Swapping side chains on a minibinder for a Pseudomonas chemotaxis protein

The target, a Pseudomonas chemotaxis protein or one domain of it: MTISGAALKAASASKSENSDIEDSGLPENIQSILKMIRAIKKKIAEVMAKLQAIMTNRSLSPEQARTQSMALQAEVAGLNASLTSANNSLNKALQESGASSESIVKAASLAMK

The starting binder, 83 residues long: DEKVKKIVKLIIMQIKAQRKRLRDQKDSIIFAFFDSIEDDDDDEEEKEGYIEFIEEINENLDKQFKRQKKEDIKQIKELIKKQ

Predicted starting complex, target first:
Amino acid sequence: MTISGAALKAASASKSENSDIEDSGLPENIQSILKMIRAIKKKIAEVMAKLQAIMTNRSLSPEQARTQSMALQAEVAGLNASLTSANNSLNKALQESGASSESIVKAASLAMK
Amino acid sequence: DEKVKKIVKLIIMQIKAQRKRLRDQKDSIIFAFFDSIEDDDDDEEEKEGYIEFIEEINENLDKQFKRQKKEDIKQIKELIKKQ
């Protein structure tokens, strides 16, 4: 029984978006921090998309748009603060783990995605 | 310590990349707004109200992202001093 190239490609396409972190070989605490960073960045992108929808919604008056956007701007600020905390945690975890230069570069590359 | 400096440098690069990503997304939102207002039949006074709102948001987000970048870099560097 042989596995076809199409089956291998389909299996790769079904991997979770965090499979690169899970397959990294990094310590579990560092993997957890990297996943948190991605979740925060994804949420920031989602809130920015909501802001765009408000800014281009011509059914809203400028005053209504301003009021609705203020909550989203505050949410972005809070999420950016959470990202700051996650970056501090990553820095501390990398230093405490005694990670090799290769592991440090790998963690940073994953954090940038 | 050379490893500590490497870690800090790489995390600072991540902070700068995220700041650029946020700025690019904001600029895309601003372009989408101005594209939408050019296709609108609203009178010029109503359009001016939307433009003032958009310019306020653009300025507020620029200030927020710049302040956050500075704070992020400051906090990462402070962790070196605590070691």

The site was a long, mostly helical surface. The binder's first helix ran from target I104 and A108 past N91 to M48 and M55, and its acidic loop met target R58. Its second helix returned past target R66, N80, T84 and N88. All structures and outcomes here are computer predictions, untested by experiment.

The first mutant combined K to R at position 26 with D to A at position 42, and predicted affinity fell sharply. Either side chain at 26 only grazed target M48. In the loop, alanine gave up the salt bridge from D42 to target R58, which seems the likelier cost.

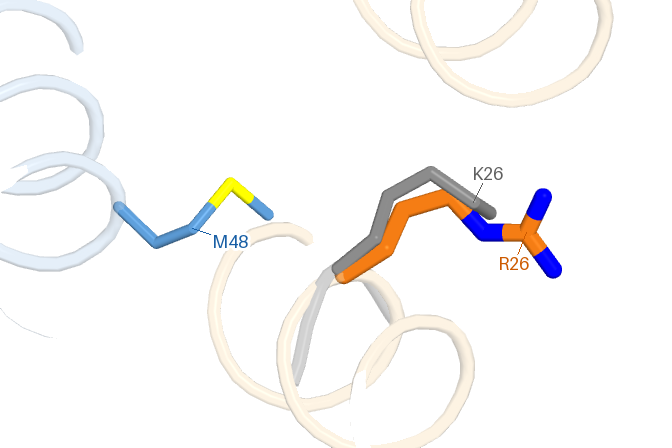
K to R at position 26 near target M48, with the old side chain gray, the new one orange and target residues blue. In every panel, a dashed line is a polar contact in that particular model; the discussion ignores those that don't recur across predictions.

V to I at position 4 with L to V at position 79 ranked worse than the start. The binder's V4 had rested on target Q95, but isoleucine made no lasting contact. The shorter valine at 79 left target N88 and N91 and only brushed Q95.

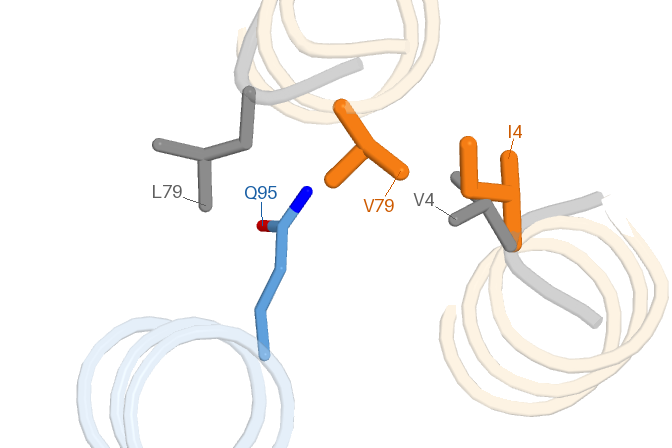
L to V at position 79 and V to I at position 4 near target Q95, with the old binder laid onto the new pose.

Q to T at position 64 plus F to L at position 65 was predicted to bind more weakly. The binder's Q64 had hydrogen-bonded to the backbone of target Q73 and A77, whereas threonine lay against N80. Leucine at 65 lost the ring's contact with target M48, so both swaps may have cost reach.

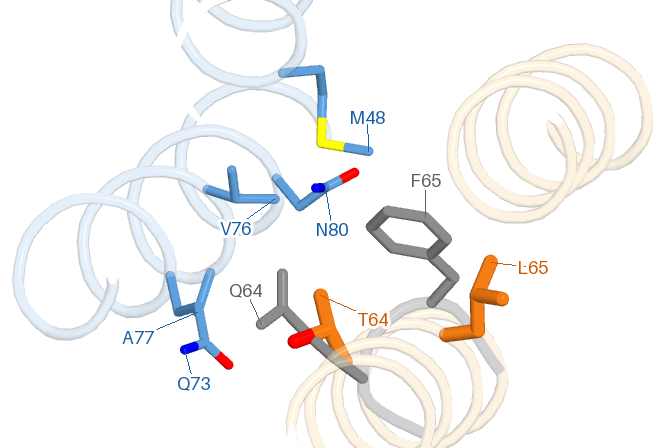
Q to T at position 64 and F to L at position 65, with target M48, Q73, A77 and N80.

Two I to L swaps, at positions 11 and 30, made binding much less likely, by the model. Position 11 still touched target N91, and position 30 lost only a faint contact with M55. Elsewhere, the binder's D42 lost target R58 and its I76 lost N88. The local contacts do not explain so large a drop.

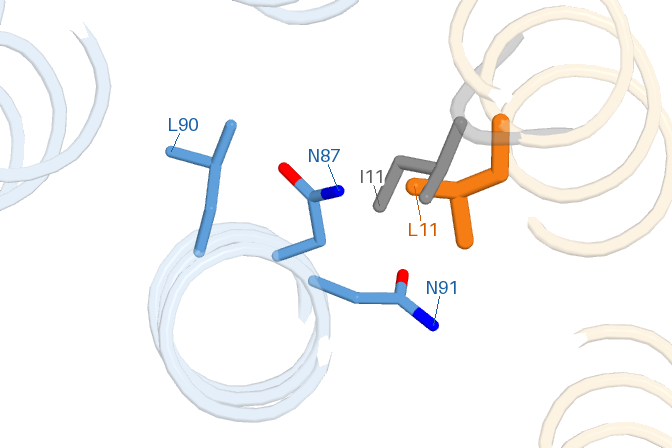
I to L at position 11, beside target N87, L90 and N91.

A to F at position 17 with I to R at position 29 ranked far worse, and the model could not place the binder reliably. The binder's A17 had just skimmed target M112, while I29 had nestled against M48, Q52 and M55. A charge between two methionines is a plausible cause, though the bulky new ring could also have contributed.

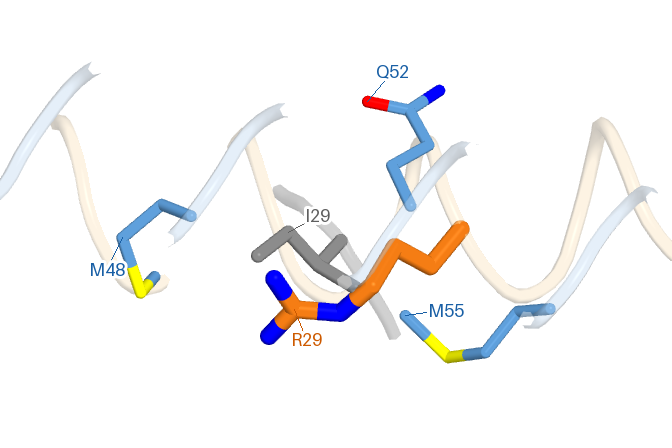
I to R at position 29, with target M48, Q52 and M55.

Predicted affinity decreased with L to M at position 22 and Q to M at position 64. Methionine at 22 firmed up weak contacts with target I44 and N80. At 64 it lay on target V76 and A77, but lacked the amide that had bonded to the backbone. The binder's I29 and F65 also came away from target M48.

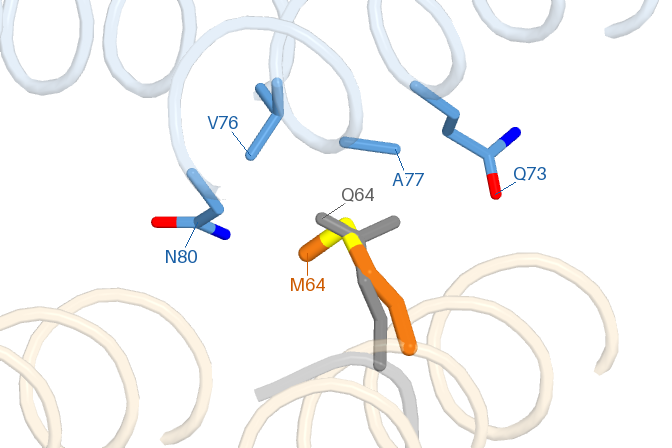
Q to M at position 64, among target Q73, V76, A77 and N80.

S to T at position 36 and L to R at position 61 were together predicted to be strongly deleterious. Threonine, like serine, made only glancing contact around target T56 and R58. The binder's L61 had sat lightly against target M48, L51 and Q73; arginine found no stable partner, and the binder shifted. That largely nonpolar patch may suit a charge poorly.

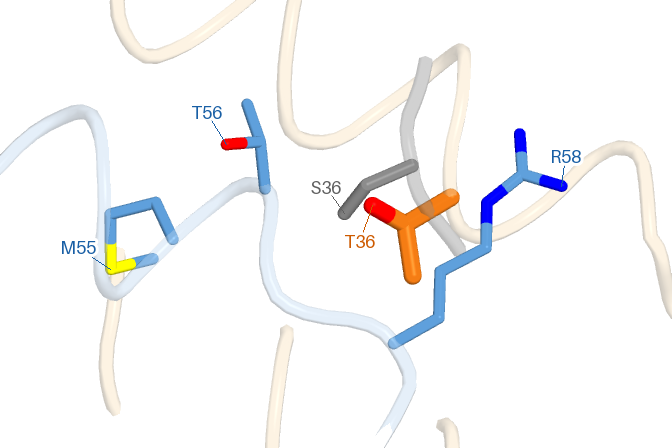
S to T at position 36 near target M55, T56 and R58, with the old binder laid onto the new pose.

L to Y at position 22 with I to V at position 37 ranked far worse and gave no trustworthy complex. The binder's L22 had lain at the edge of target I44, M48 and N80, and I37 at the edge of R58. Tyrosine may have been too bulky for a space where flexible methionine had at least docked.

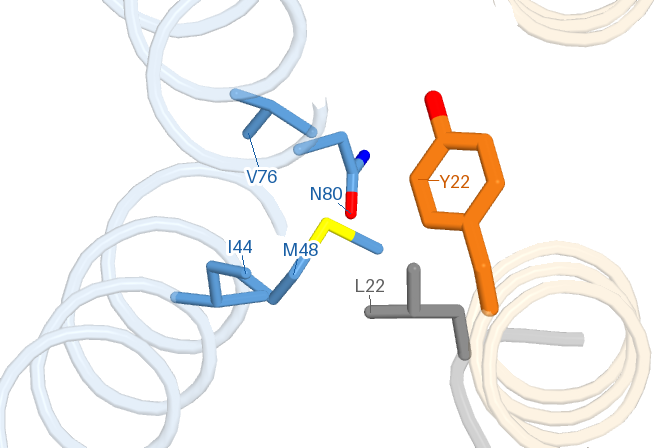
L to Y at position 22, with target I44, M48, V76 and N80.

With E to D at position 56 and I to R at position 57, the binder was far less likely to bind, by the model, and its placement was uncertain. Its E56 had formed a salt bridge with target R66, and I57 had covered M55. The shorter acid may have fallen short, or arginine may have been a poor neighbor for the methionine.

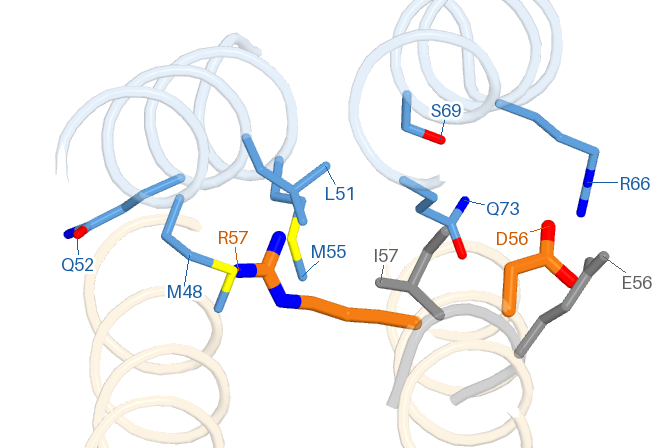
I to R at position 57 and E to D at position 56 near target M55 and R66, with the mutant laid onto the earlier design's pose.

I to V at position 7 plus Q to K at position 68 was predicted to bind much more weakly. One carbon smaller, valine kept target N91 and I104 but lost L94 and Q95. Lysine held neither the glutamine's contact with target N80 nor its hydrogen bond to T84. The starting binder remained the best design so far.

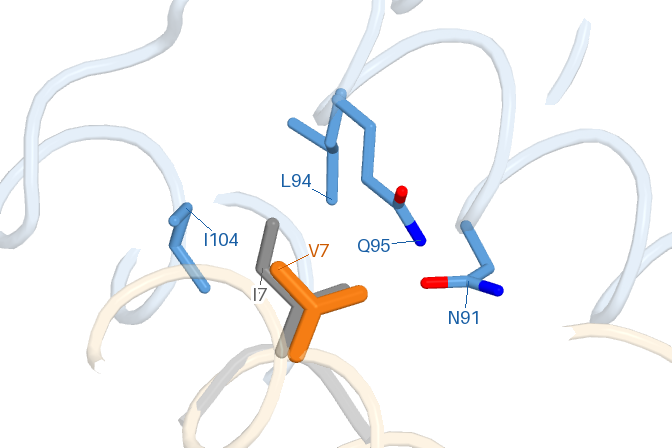
I to V at position 7, against target N91, L94, Q95 and I104.

D to L at position 72 with L to V at position 79 increased predicted affinity. Leucine gave up the aspartate's hydrogen bond to target T84 but still leaned on it. The binder shifted, and V79 traded target N88 and N91 for Q95, adding a hydrogen bond through its own backbone. The same valine had ranked worse alongside isoleucine at 4, so its effect may depend on its partner. Both swaps were carried forward.

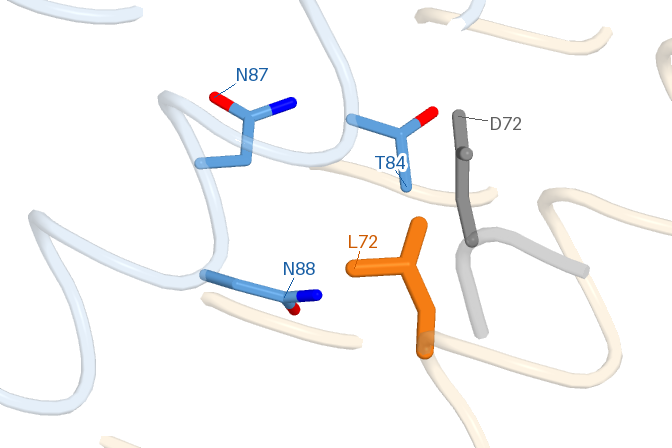
D to L at position 72, beside target T84, N87 and N88.

Against this new best design so far, Q to R at position 68 with L to F at position 72 was predicted to be neutral. Arginine exchanged a hydrogen bond to the backbone of target N80 for contact with A81, keeping T84. Phenylalanine stayed on target T84 and reached N87, so there appeared to be room for larger side chains.

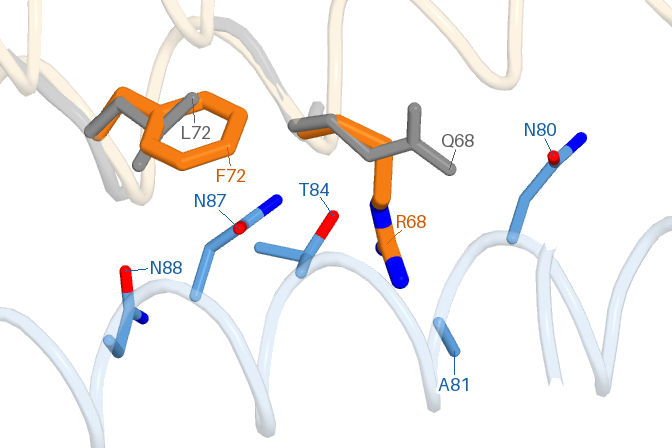
Q to R at position 68 and L to F at position 72, with target N80, A81, T84 and N87.

I to M at position 29 with F to L at position 53 was predicted to bind more tightly. Methionine kept target L51 and M55 and moved from M48 to Q52. Leucine touched the same target residues as the ring had, M55, A65 and R66, and the binder's I57 regained M55. Flexible nonpolar chains may fit more snugly here, though neither swap was tested alone. This became the best design so far.

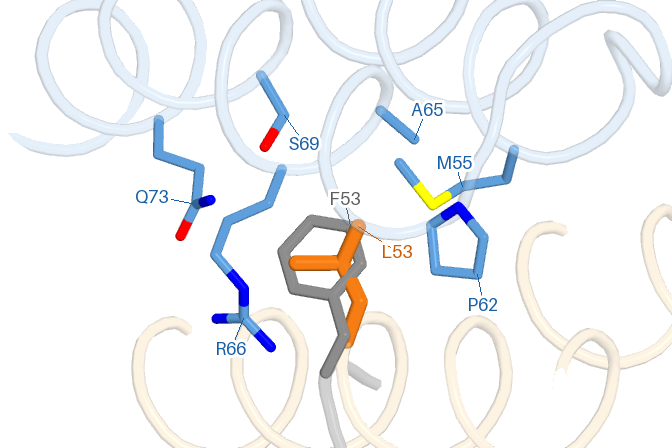
F to L at position 53, beside target M55, A65 and R66.

Predicted affinity held steady with S to Q at position 36 and I to E at position 37. Glutamine rested on target T56 as serine had. The new E37 hydrogen-bonded to target R58 through its own backbone, but the binder's D41 and E46 lost their salt bridges to that arginine, perhaps cancelling any gain.

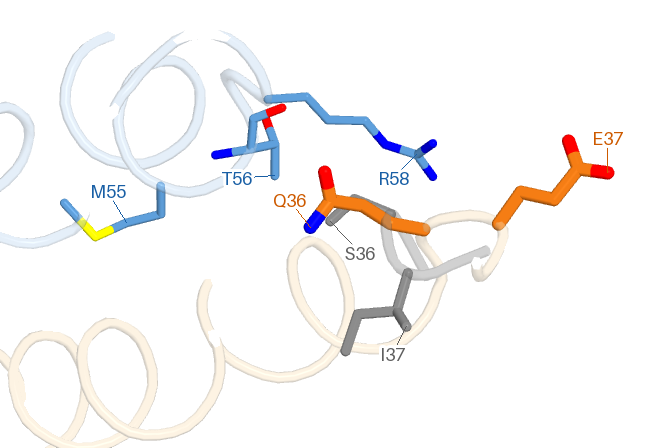
S to Q at position 36 and I to E at position 37, near target M55, T56 and R58.

E to M at position 56 with E to R at position 71 ranked about level. Methionine replaced the salt bridge to target R66 with simple packing. Arginine kept target T84 and added hydrogen bonds to S85 and the backbone of A81, which may have offset that loss.

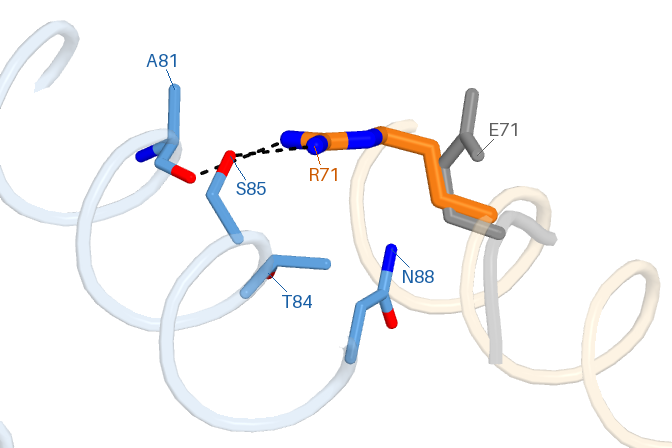
E to R at position 71, with target A81, T84, S85 and N88.

D to E at position 35 and Y to R at position 50 left the likelihood of binding about the same, by the model. Neither acid at 35 engaged the target. Arginine gave up the tyrosine's packing on target M55, S61 and P62, but kept A65 and the hydrogen bonds to the N57 and L60 backbone, adding one to M55. Those bonds may matter more than the ring.

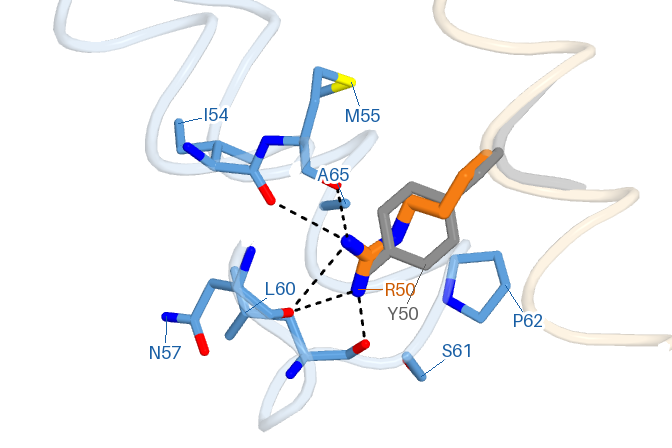
Y to R at position 50, among target M55, N57, L60, P62 and A65.

S to I at position 28 with E to M at position 56 was predicted to be deleterious. Isoleucine could not make the serine's hydrogen bond to target Q52, and methionine again lay on R66 without a salt bridge. Since that methionine had been tolerated alongside R71, the cost may lie at 28, or in losing two polar links with nothing in return.

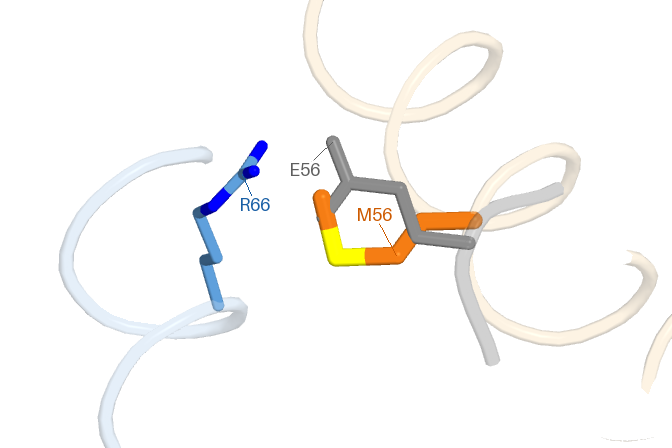
E to M at position 56, beside target R66.

Q to A at position 64 with Q to N at position 68 made little difference to predicted affinity. Alanine lost target A77 and a hydrogen bond to N80. Asparagine also let go of target N80, and touched T84 without hydrogen-bonding. The binder's L72 settled on target T84 as E71 left it, perhaps compensating.

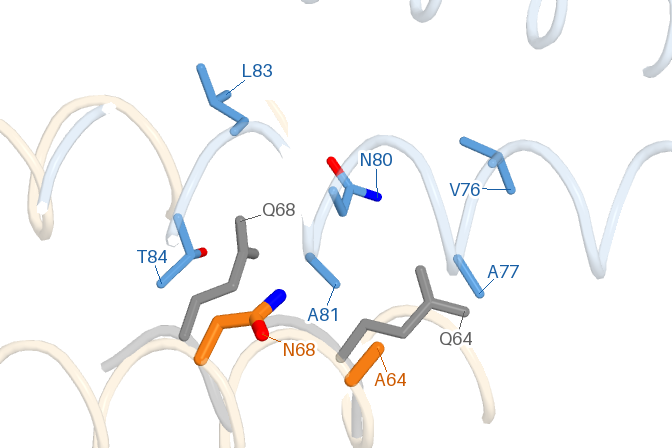
Q to N at position 68 and Q to A at position 64, with target A77, N80 and T84.

D to N at position 27 with Q to N at position 68 was predicted to be neutral. Position 27 had no lasting target contact either way, and asparagine at 68 again kept only its packing on target T84. The glutamine's hydrogen bonds therefore seemed dispensable in this design.

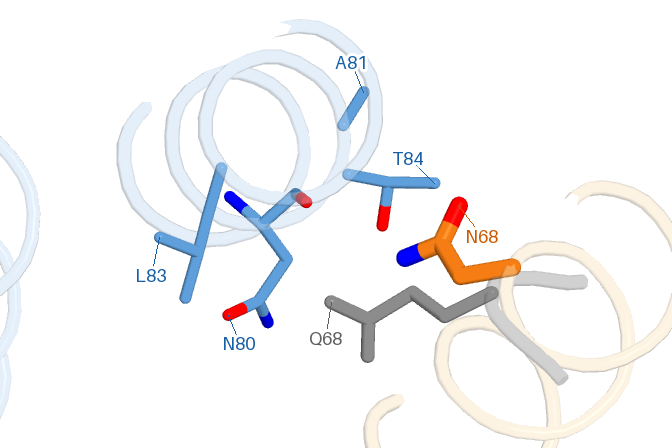
Q to N at position 68, near target N80, A81, L83 and T84.

The best design overall carried four swaps: I to M at position 29, F to L at position 53, D to L at position 72 and L to V at position 79. It ranked far better than the start, with a confidently predicted interface.

Its sequence: DEKVKKIVKLIIMQIKAQRKRLRDQKDSMIFAFFDSIEDDDDDEEEKEGYIELIEEINENLDKQFKRQKKELIKQIKEVIKKQ

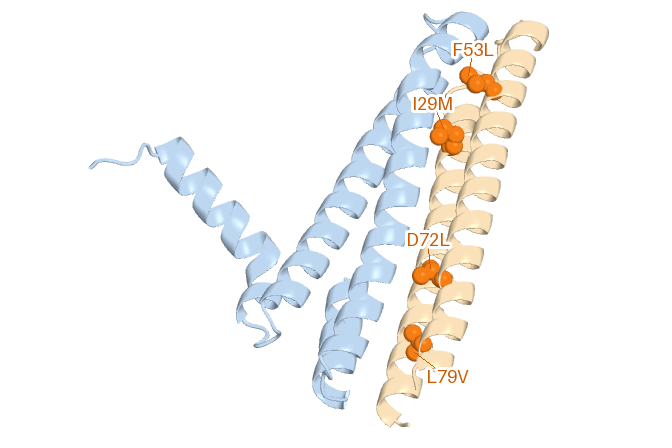
The whole final complex, with the target pale blue, the binder pale orange and the side chains that differ from the start as orange spheres.

For this target, the predictions favor nonpolar side chains around M55, supplied by the binder's M29, L53, I54 and I57. They also favor keeping isoleucine at 7 against target I104, and pairing leucine at 72, near target T84, with valine at 79 on Q95. Around that core, the best design offered acids to target R58 and R66, a serine at 28 to Q52, and a side chain at 50 that could hydrogen-bond to the N57 and L60 backbone. In the improved designs, binder positions 36, 64, 68 and 71 tolerated some variety.

The predictions disfavor arginine at binder positions 29, 57 and 61, near the target's methionines, and large rings at 17 and 22. Even the mild leucine swaps at 11 and 30 fared badly. Every swap came with a partner, so these preferences are inferences from pairs.